Researcher: This site, on a DUF2087 domain-containing protein from Dermabacter, mixes greasy side chains with lysines, arginines and exposed backbone. A binder has to cover the nonpolar surface without stranding the polar groups. Ours is a nanobody, numbered sequentially along its chain.

Target: MTATAHARNTDPHTSHEAAATVKVTRNRLALLTFIKTSMPRQFTDKQLVAAYTKAQGRPGVPEQAESGIRTRRKELADANLLHNIGTVRNGRRPEQLWEVAA

Starting nanobody: QVQLQESGGGSVQPGGSLTLSCAASGYDFDFLVMGWFRQAPGKENEGVAAISGFVDLTTYADSVKGRFTISRDNAKDTVYLRMNSLKPEDTAIYYCASGRNFYRGFSDFEYWGQGTQVTVSS

Predicted complex (target, then binder):
């Protein structure tokens, strides 16, 4: 009788995914800290990207591409650490307005 | 732990100017949210101005907007309050404070200096 093993935690994709997850987790926590210390109470992704890009590269503010910043912000919102509080018009298209959850 | 030391208080006539300074030590200054608070005789402590970490965003109490300016020099670990057009109502003990949550306005400041007296009298 031979039991066929299913994929295990040690397969090469799992090790690569673990390393990527650590970086994403670090960048998400750094973004939340930056938001708390350095953003106004209410902000848009455009404002966040502009502010973060100006500050990144210093200790505690790791470099992130614009798409990474937006994705980390979405993850924080999905975790209920940020709340959508409506929209604001800063041009032709409305932007979502965010704040840190209480 | 953060230690804060204010200086620059004194007496001036109405319409005069003063600049307060606050030297910070014991923590990475770039991460600190810095603020100035004041307490007049018989009144509660009130927030005056705050400045964010990293990007130097500012918030002011309505009563001081256009007259007071908060700024910071991260190379010297020092925050400033430039006070122009001073009024008798600005007479108070002014406190430097630090915190970690700029988005909360004047809430959640953790470390405080000893205070410096500002007196505006005719």
């Amino acid at each position: 009788m031979t039991a066929t093993a299913h994929a295990r935690n040690t397969d090469p994709h799992t090790s690569h995914e673990a390393a990527a997850t650590v970086k994403v987790t670090r960048n998400r926590l750094a973004l939340l800290t930056f938001i708390k210390t350095s953003m106004p109470r209410q902000f848009t992704d455009k404002q966040l990207v502009a502010a973060y890009t100006k500050a990144q590269g210093r200790p505690g503010v790791p470099e992130q591409a614009e798409s990474g910043i937006r994705t980390r912000r979405k993850e924080l919102a999905d975790a209920n650490l940020l709340h959508n509080i409506g929209t604001v018009r800063n041009g032709r298209r409305p932007e979502q307005l965010w704040e840190v959850a209480a | 732990q953060v230690q804060l030391q204010e200086s620059g208080g004194g007496s001036v006539q109405p319409g005069g100017s003063l600049t307060l300074s606050c030297a910070a030590s014991g923590y990475d200054f770039d991460f600190l949210v810095m603020g100035w608070f004041r307490q007049a005789p018989g009144k509660e402590n009130e927030g005056v101005a705050a400045i964010s970490g990293f990007v130097d965003l500012t918030t002011y109490a309505d009563s001081v907007k256009g007259r007071f300016t908060i700024s910071r020099d991260n190379a010297k670990d020092t925050v400033y309050l430039r006070m122009n057009s001073l009024k008798p109502e600005d007479t108070a003990i002014y406190y430097c404070a630090s915190g970690r949550n700029f988005y909360r306005g004047f809430s959640d400041f953790e470390y405080w200096g000893q205070g410096t007296q500002v007196t505006v009298s005719s």

Modeller: Every structure and binding change here is computed, not measured. Each candidate is compared with the baseline, the best design so far.

Researcher: Is predicted binding gained or reduced with Asn101Gly in CDR3?

Modeller: Reduced. Asn101 only grazes the target's Lys36, yet with glycine the model cannot place the nanobody reliably. Added flexibility may unsettle the loop.

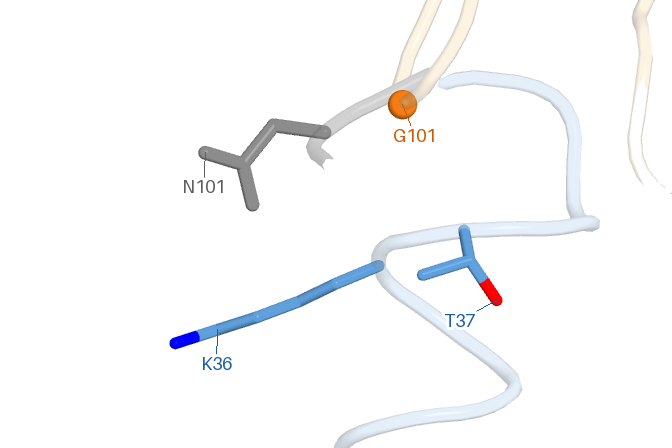
Asn101Gly near the target's Lys36 and Thr37, with the old side chain gray, the new one orange and target residues blue. Throughout, dashed lines are the polar contacts of just the one model drawn; the text counts only contacts that most of the models share.

Researcher: Do Val33Asn in CDR1 and Phe102Tyr in CDR3 together strengthen or weaken the modelled complex?

Modeller: They weaken it, leaving its arrangement uncertain. Val33 rests against the target's Thr37, while Phe102 covers the target's Thr37, Met39 and Pro40 and hydrogen-bonds backbone to backbone with its Lys36. Both changes add polarity at nonpolar contacts, but this pair cannot show which is responsible.

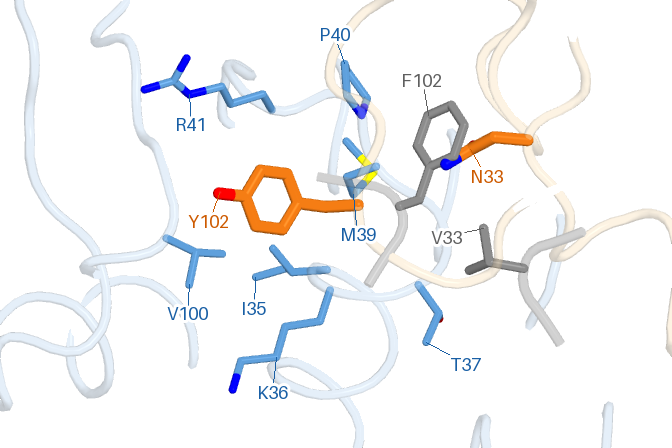
Phe102Tyr and Val33Asn with the target's Lys36, Thr37, Met39 and Pro40.

Researcher: How does Asp30Lys in CDR1 change predicted affinity?

Modeller: It probably lowers it, and no dependable placement emerges. Asp30 has no lasting target contact to lose, but a positive charge may be unwelcome near the target's Arg58.

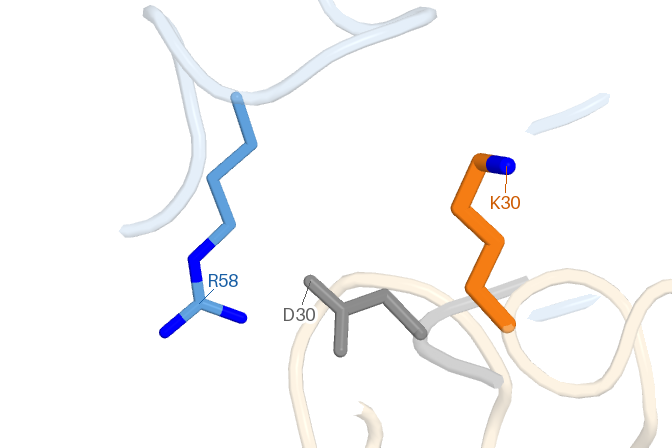
Asp30Lys and the target's Arg58.

Researcher: Does Leu57Arg in CDR2 weaken or strengthen predicted binding?

Modeller: It weakens it. Leu57 lies against the target's Met39, whereas the arginine variant has no settled position. A charge presumably suits that greasy neighbour poorly.

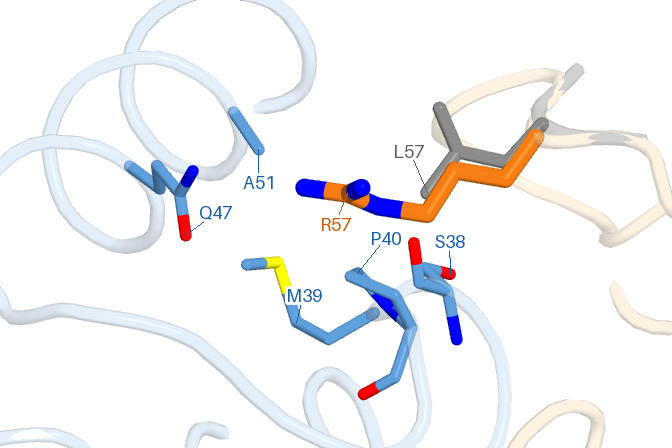
Leu57Arg laid onto the earlier design's pose, near the target's Met39, Pro40 and Ala51.

Researcher: In modelled binding, is Tyr103Arg in CDR3 an improvement or a regression?

Modeller: A regression, with the docking left in doubt. Tyr103 lies against the target's Lys36 and Val100, and its backbone hydrogen-bonds to that lysine's backbone. Arginine would remove the ring and put like charges together.

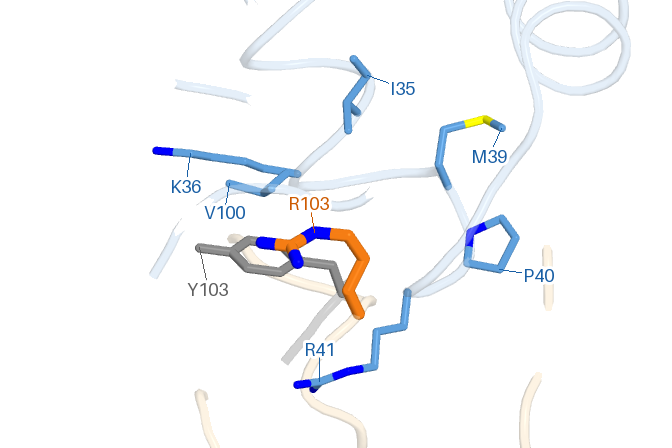
Tyr103Arg beside the target's Lys36 and Val100.

Researcher: Does Phe54Asp in CDR2 compromise predicted recognition of the target?

Modeller: Yes, and the model finds no convincing fit. Phe54 nestles among the target's Phe34, Arg58 and Val61, with a backbone hydrogen bond to that arginine. Aspartate might look like a partner for Arg58, but it probably cannot replace the ring's nonpolar surface.

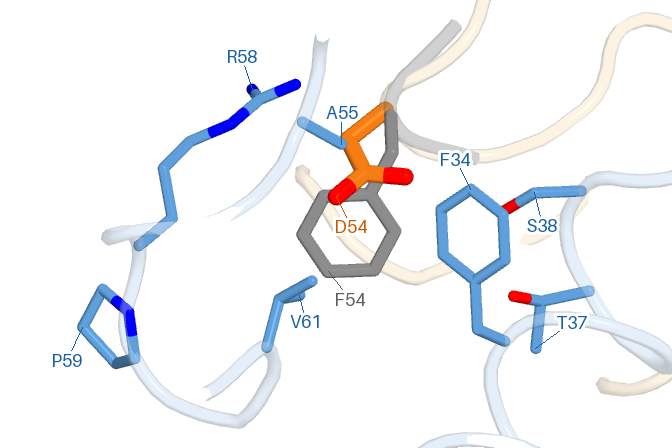
Phe54Asp laid onto the earlier design's pose, among the target's Phe34, Arg58 and Val61.

Researcher: With Val33Asn alone, is binding expected to be gained or reduced?

Modeller: Reduced, again without a reliable placement. Valine's contact with the target's Thr37 seems poorly served by a polar amide. This change is harmful by itself, so the earlier pair gives no verdict on Phe102Tyr.

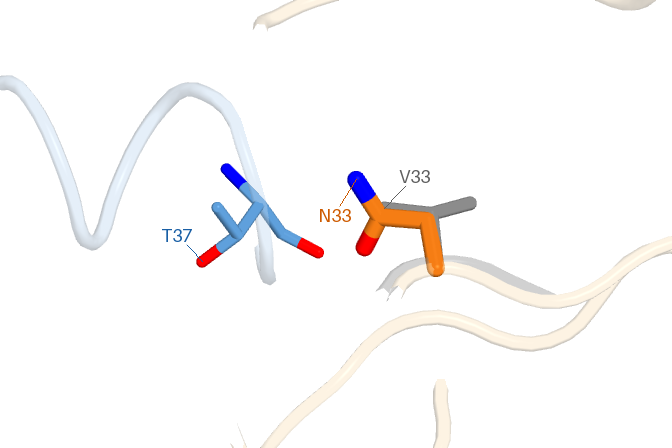
Val33Asn laid onto the earlier design's pose, beside the target's Thr37.

Researcher: Does Phe102Ile strengthen or weaken the predicted complex?

Modeller: It weakens it, and the binding mode becomes unclear. Isoleucine is still hydrophobic, but a smaller, branched side chain may not span the target's Thr37, Met39 and Pro40 as the flat ring does.

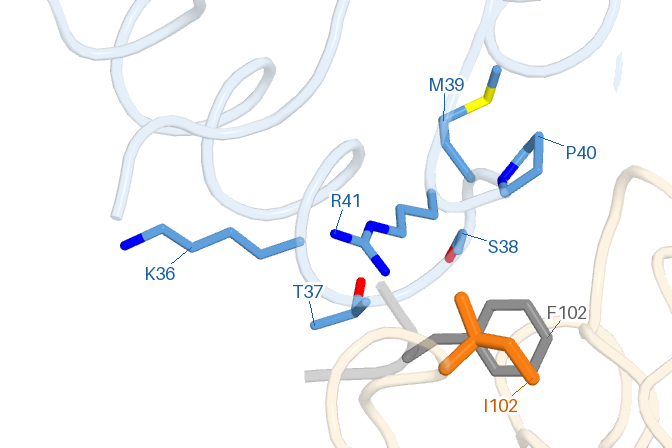
Phe102Ile with the target's Thr37, Met39 and Pro40.

Researcher: How does Phe54Trp change computed affinity?

Modeller: It probably lowers it, with no trustworthy geometry for the complex. Being aromatic is apparently not enough, and the larger indole may fit badly among the target's Phe34, Arg58 and Val61.

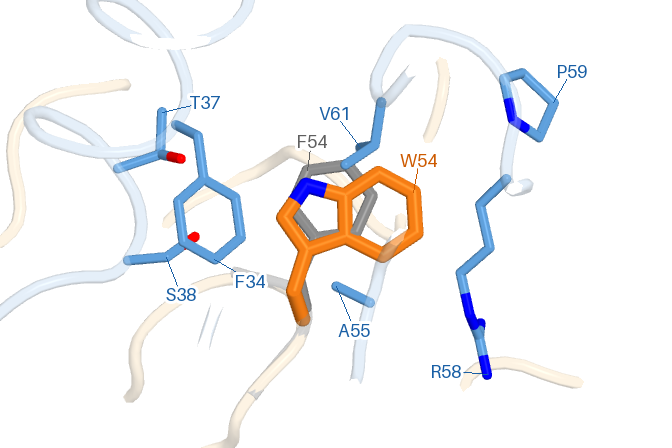
Phe54Trp among the target's Phe34, Arg58 and Val61.

Researcher: Do Arg100Lys and Tyr103Asp, both in CDR3, weaken or strengthen modelled binding?

Modeller: They weaken it, and the nanobody's position is unresolved. Its Arg100 only brushes the target's Lys36 and Thr37. Losing the Tyr103 ring seems the likelier cause, even with aspartate's charge complementing Lys36, but the effects cannot be separated.

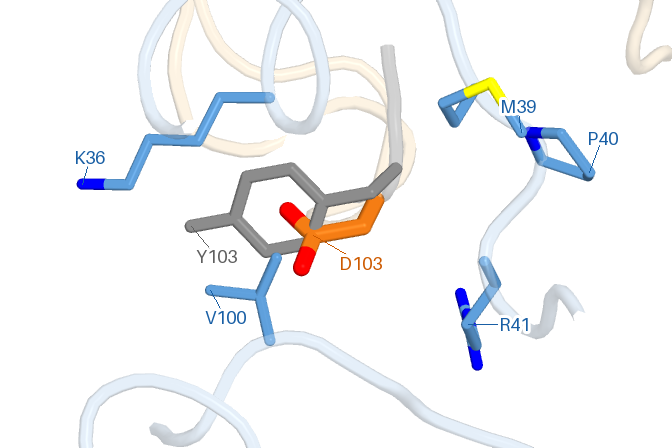
Tyr103Asp near the target's Lys36 and Val100.

Researcher: Is Gly53Ala in CDR2 a predicted improvement or regression?

Modeller: A large improvement, and it becomes the baseline. Gly53 uses its backbone to hydrogen-bond with the target's Thr37 and Ser38. Alanine keeps those bonds and sets a methyl group against Thr37. It probably fills a small gap and may also steady the loop.

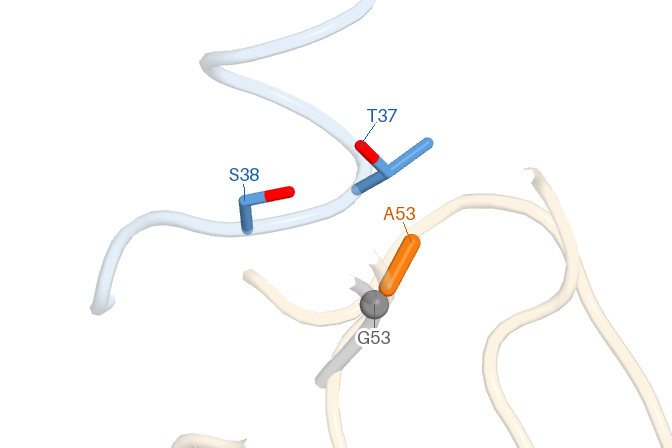
Gly53Ala beside the target's Thr37 and Ser38.

Researcher: Do Phe54Tyr and, in CDR3, Ser107Glu together compromise predicted recognition?

Modeller: No, recognition improves, and both carry forward. Tyr54 keeps phenylalanine's contacts, reaches the target's Ala55 and hydrogen-bonds to the backbone of its Pro59. The nanobody's Asp30 also gains a salt bridge with the target's Arg58. Neither serine nor glutamate at 107 holds a target contact, so tyrosine is the more plausible contributor, though no candidate isolates it.

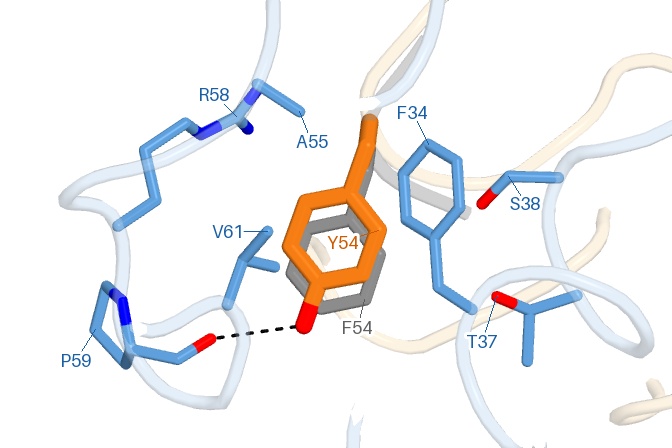
Phe54Tyr with the target's Phe34, Ala55, Arg58, Pro59 and Val61.

Researcher: On this baseline, is predicted binding gained or reduced with Tyr103Arg?

Modeller: Greatly reduced, and the model no longer settles on a complex. The gains elsewhere apparently cannot make up for losing the ring against the target's Lys36 and Val100.

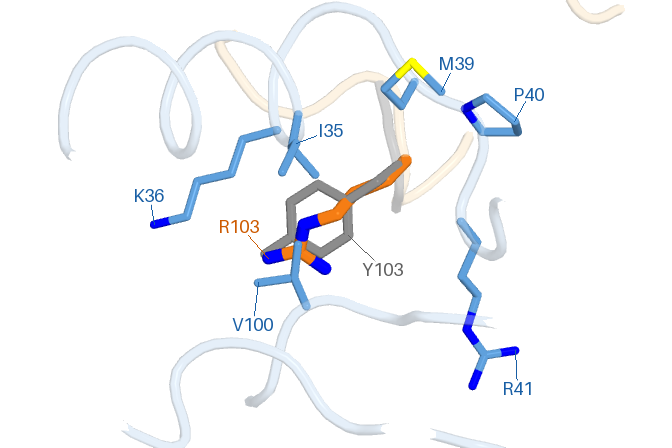
Tyr103Arg with the target's Lys36, Met39 and Val100.

Researcher: Does Leu57Phe strengthen or weaken the modelled complex?

Modeller: It does neither, so leucine stays. In this baseline Leu57 only skims the target's Ser38, Met39 and Pro40, while phenylalanine sits against its Met39, Pro40 and Ala51. The fuller contact brings no clear gain, suggesting that this position tolerates nonpolar bulk without rewarding it.

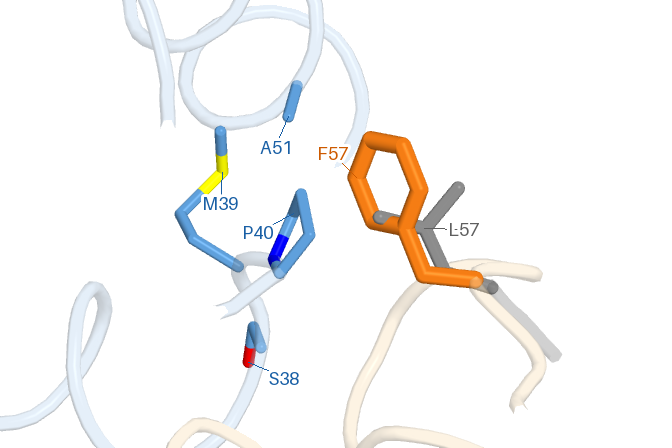
Leu57Phe near the target's Met39, Pro40 and Ala51.

Researcher: How does Ala53Arg change predicted affinity?

Modeller: It probably raises it, making this the baseline. Arg53 still leans on the target's Thr37 and keeps the backbone hydrogen bond to its Ser38, but loses the one to Thr37. The nanobody's Val55 shifts from the target's Ser38 toward its Lys54 and Ala55, and Leu57 settles against the target's Met39. Meanwhile, Val33 loses contact with the target's Thr37, and Tyr54 with the target's Phe34. Arg53 forms no salt bridge, so the benefit may come from this repacking, though the contacts do not settle it.

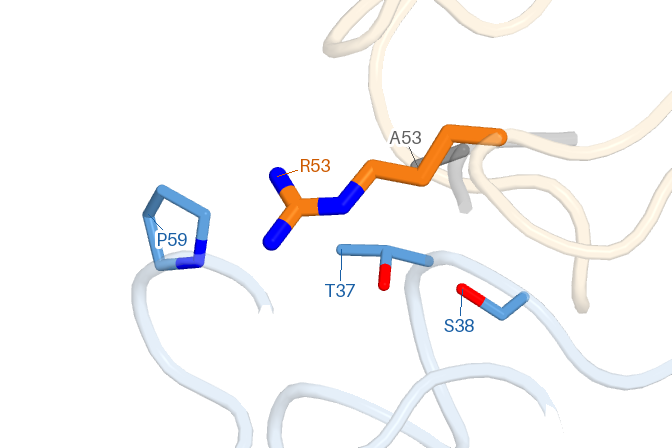
Ala53Arg with the target's Thr37, Ser38 and Pro59.

Researcher: Does Tyr103Gly weaken or strengthen predicted binding?

Modeller: It weakens it sharply, leaving no credible docking. Tyr103 now bonds backbone to backbone with the target's Lys36 and Met39. Glycine could in principle do that too, so the ring against the target's Lys36 and Val100 probably helps hold the backbone in place.

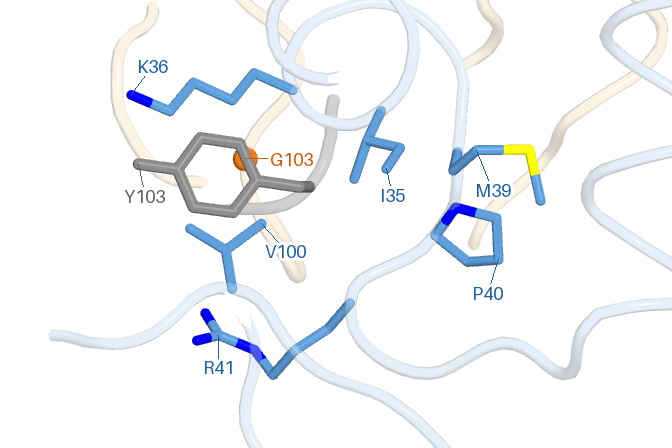
Tyr103Gly laid onto the earlier design's pose, near the target's Lys36, Met39 and Val100.

Researcher: Which design is best overall?

Modeller: The one carrying Gly53Arg, Phe54Tyr and Ser107Glu. Its predicted binding is far better than the starting design's, and its interface is modelled with confidence.

Final nanobody: QVQLQESGGGSVQPGGSLTLSCAASGYDFDFLVMGWFRQAPGKENEGVAAISRYVDLTTYADSVKGRFTISRDNAKDTVYLRMNSLKPEDTAIYYCASGRNFYRGFEDFEYWGQGTQVTVSS

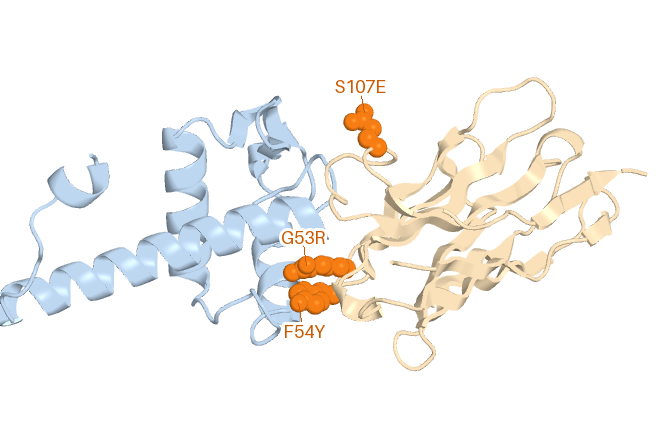
The whole final complex, with the target pale blue, the nanobody pale orange and side chains that differ from the start as orange spheres.

Researcher: What does this target want from a binder?

Modeller: The predictions favor a grip shared between CDR3 and CDR2. In CDR3, Phe102 and Tyr103 bond to the target's backbone at Lys36, with the first ring covering its Met39 and Pro40 and the second its Lys36 and Val100.

In CDR2, they favor a side chain at 53 that reaches the target's Thr37, with arginine ahead of alanine and both ahead of glycine. Position 54 suits a single aromatic ring beside the target's Arg58 and Val61, probably best as tyrosine, which also bonds to the target's Pro59. Val55 adds nonpolar contact with the target's helices, and either leucine or phenylalanine serves at 57. In CDR1, Asp30 complements the target's Arg58.

The predictions disfavor replacing either CDR3 ring with the alternatives tried alone: isoleucine at 102, and arginine or glycine at 103. They also argue against glycine at 101, aspartate or tryptophan at 54, asparagine at 33, and positive charge at 30 or 57.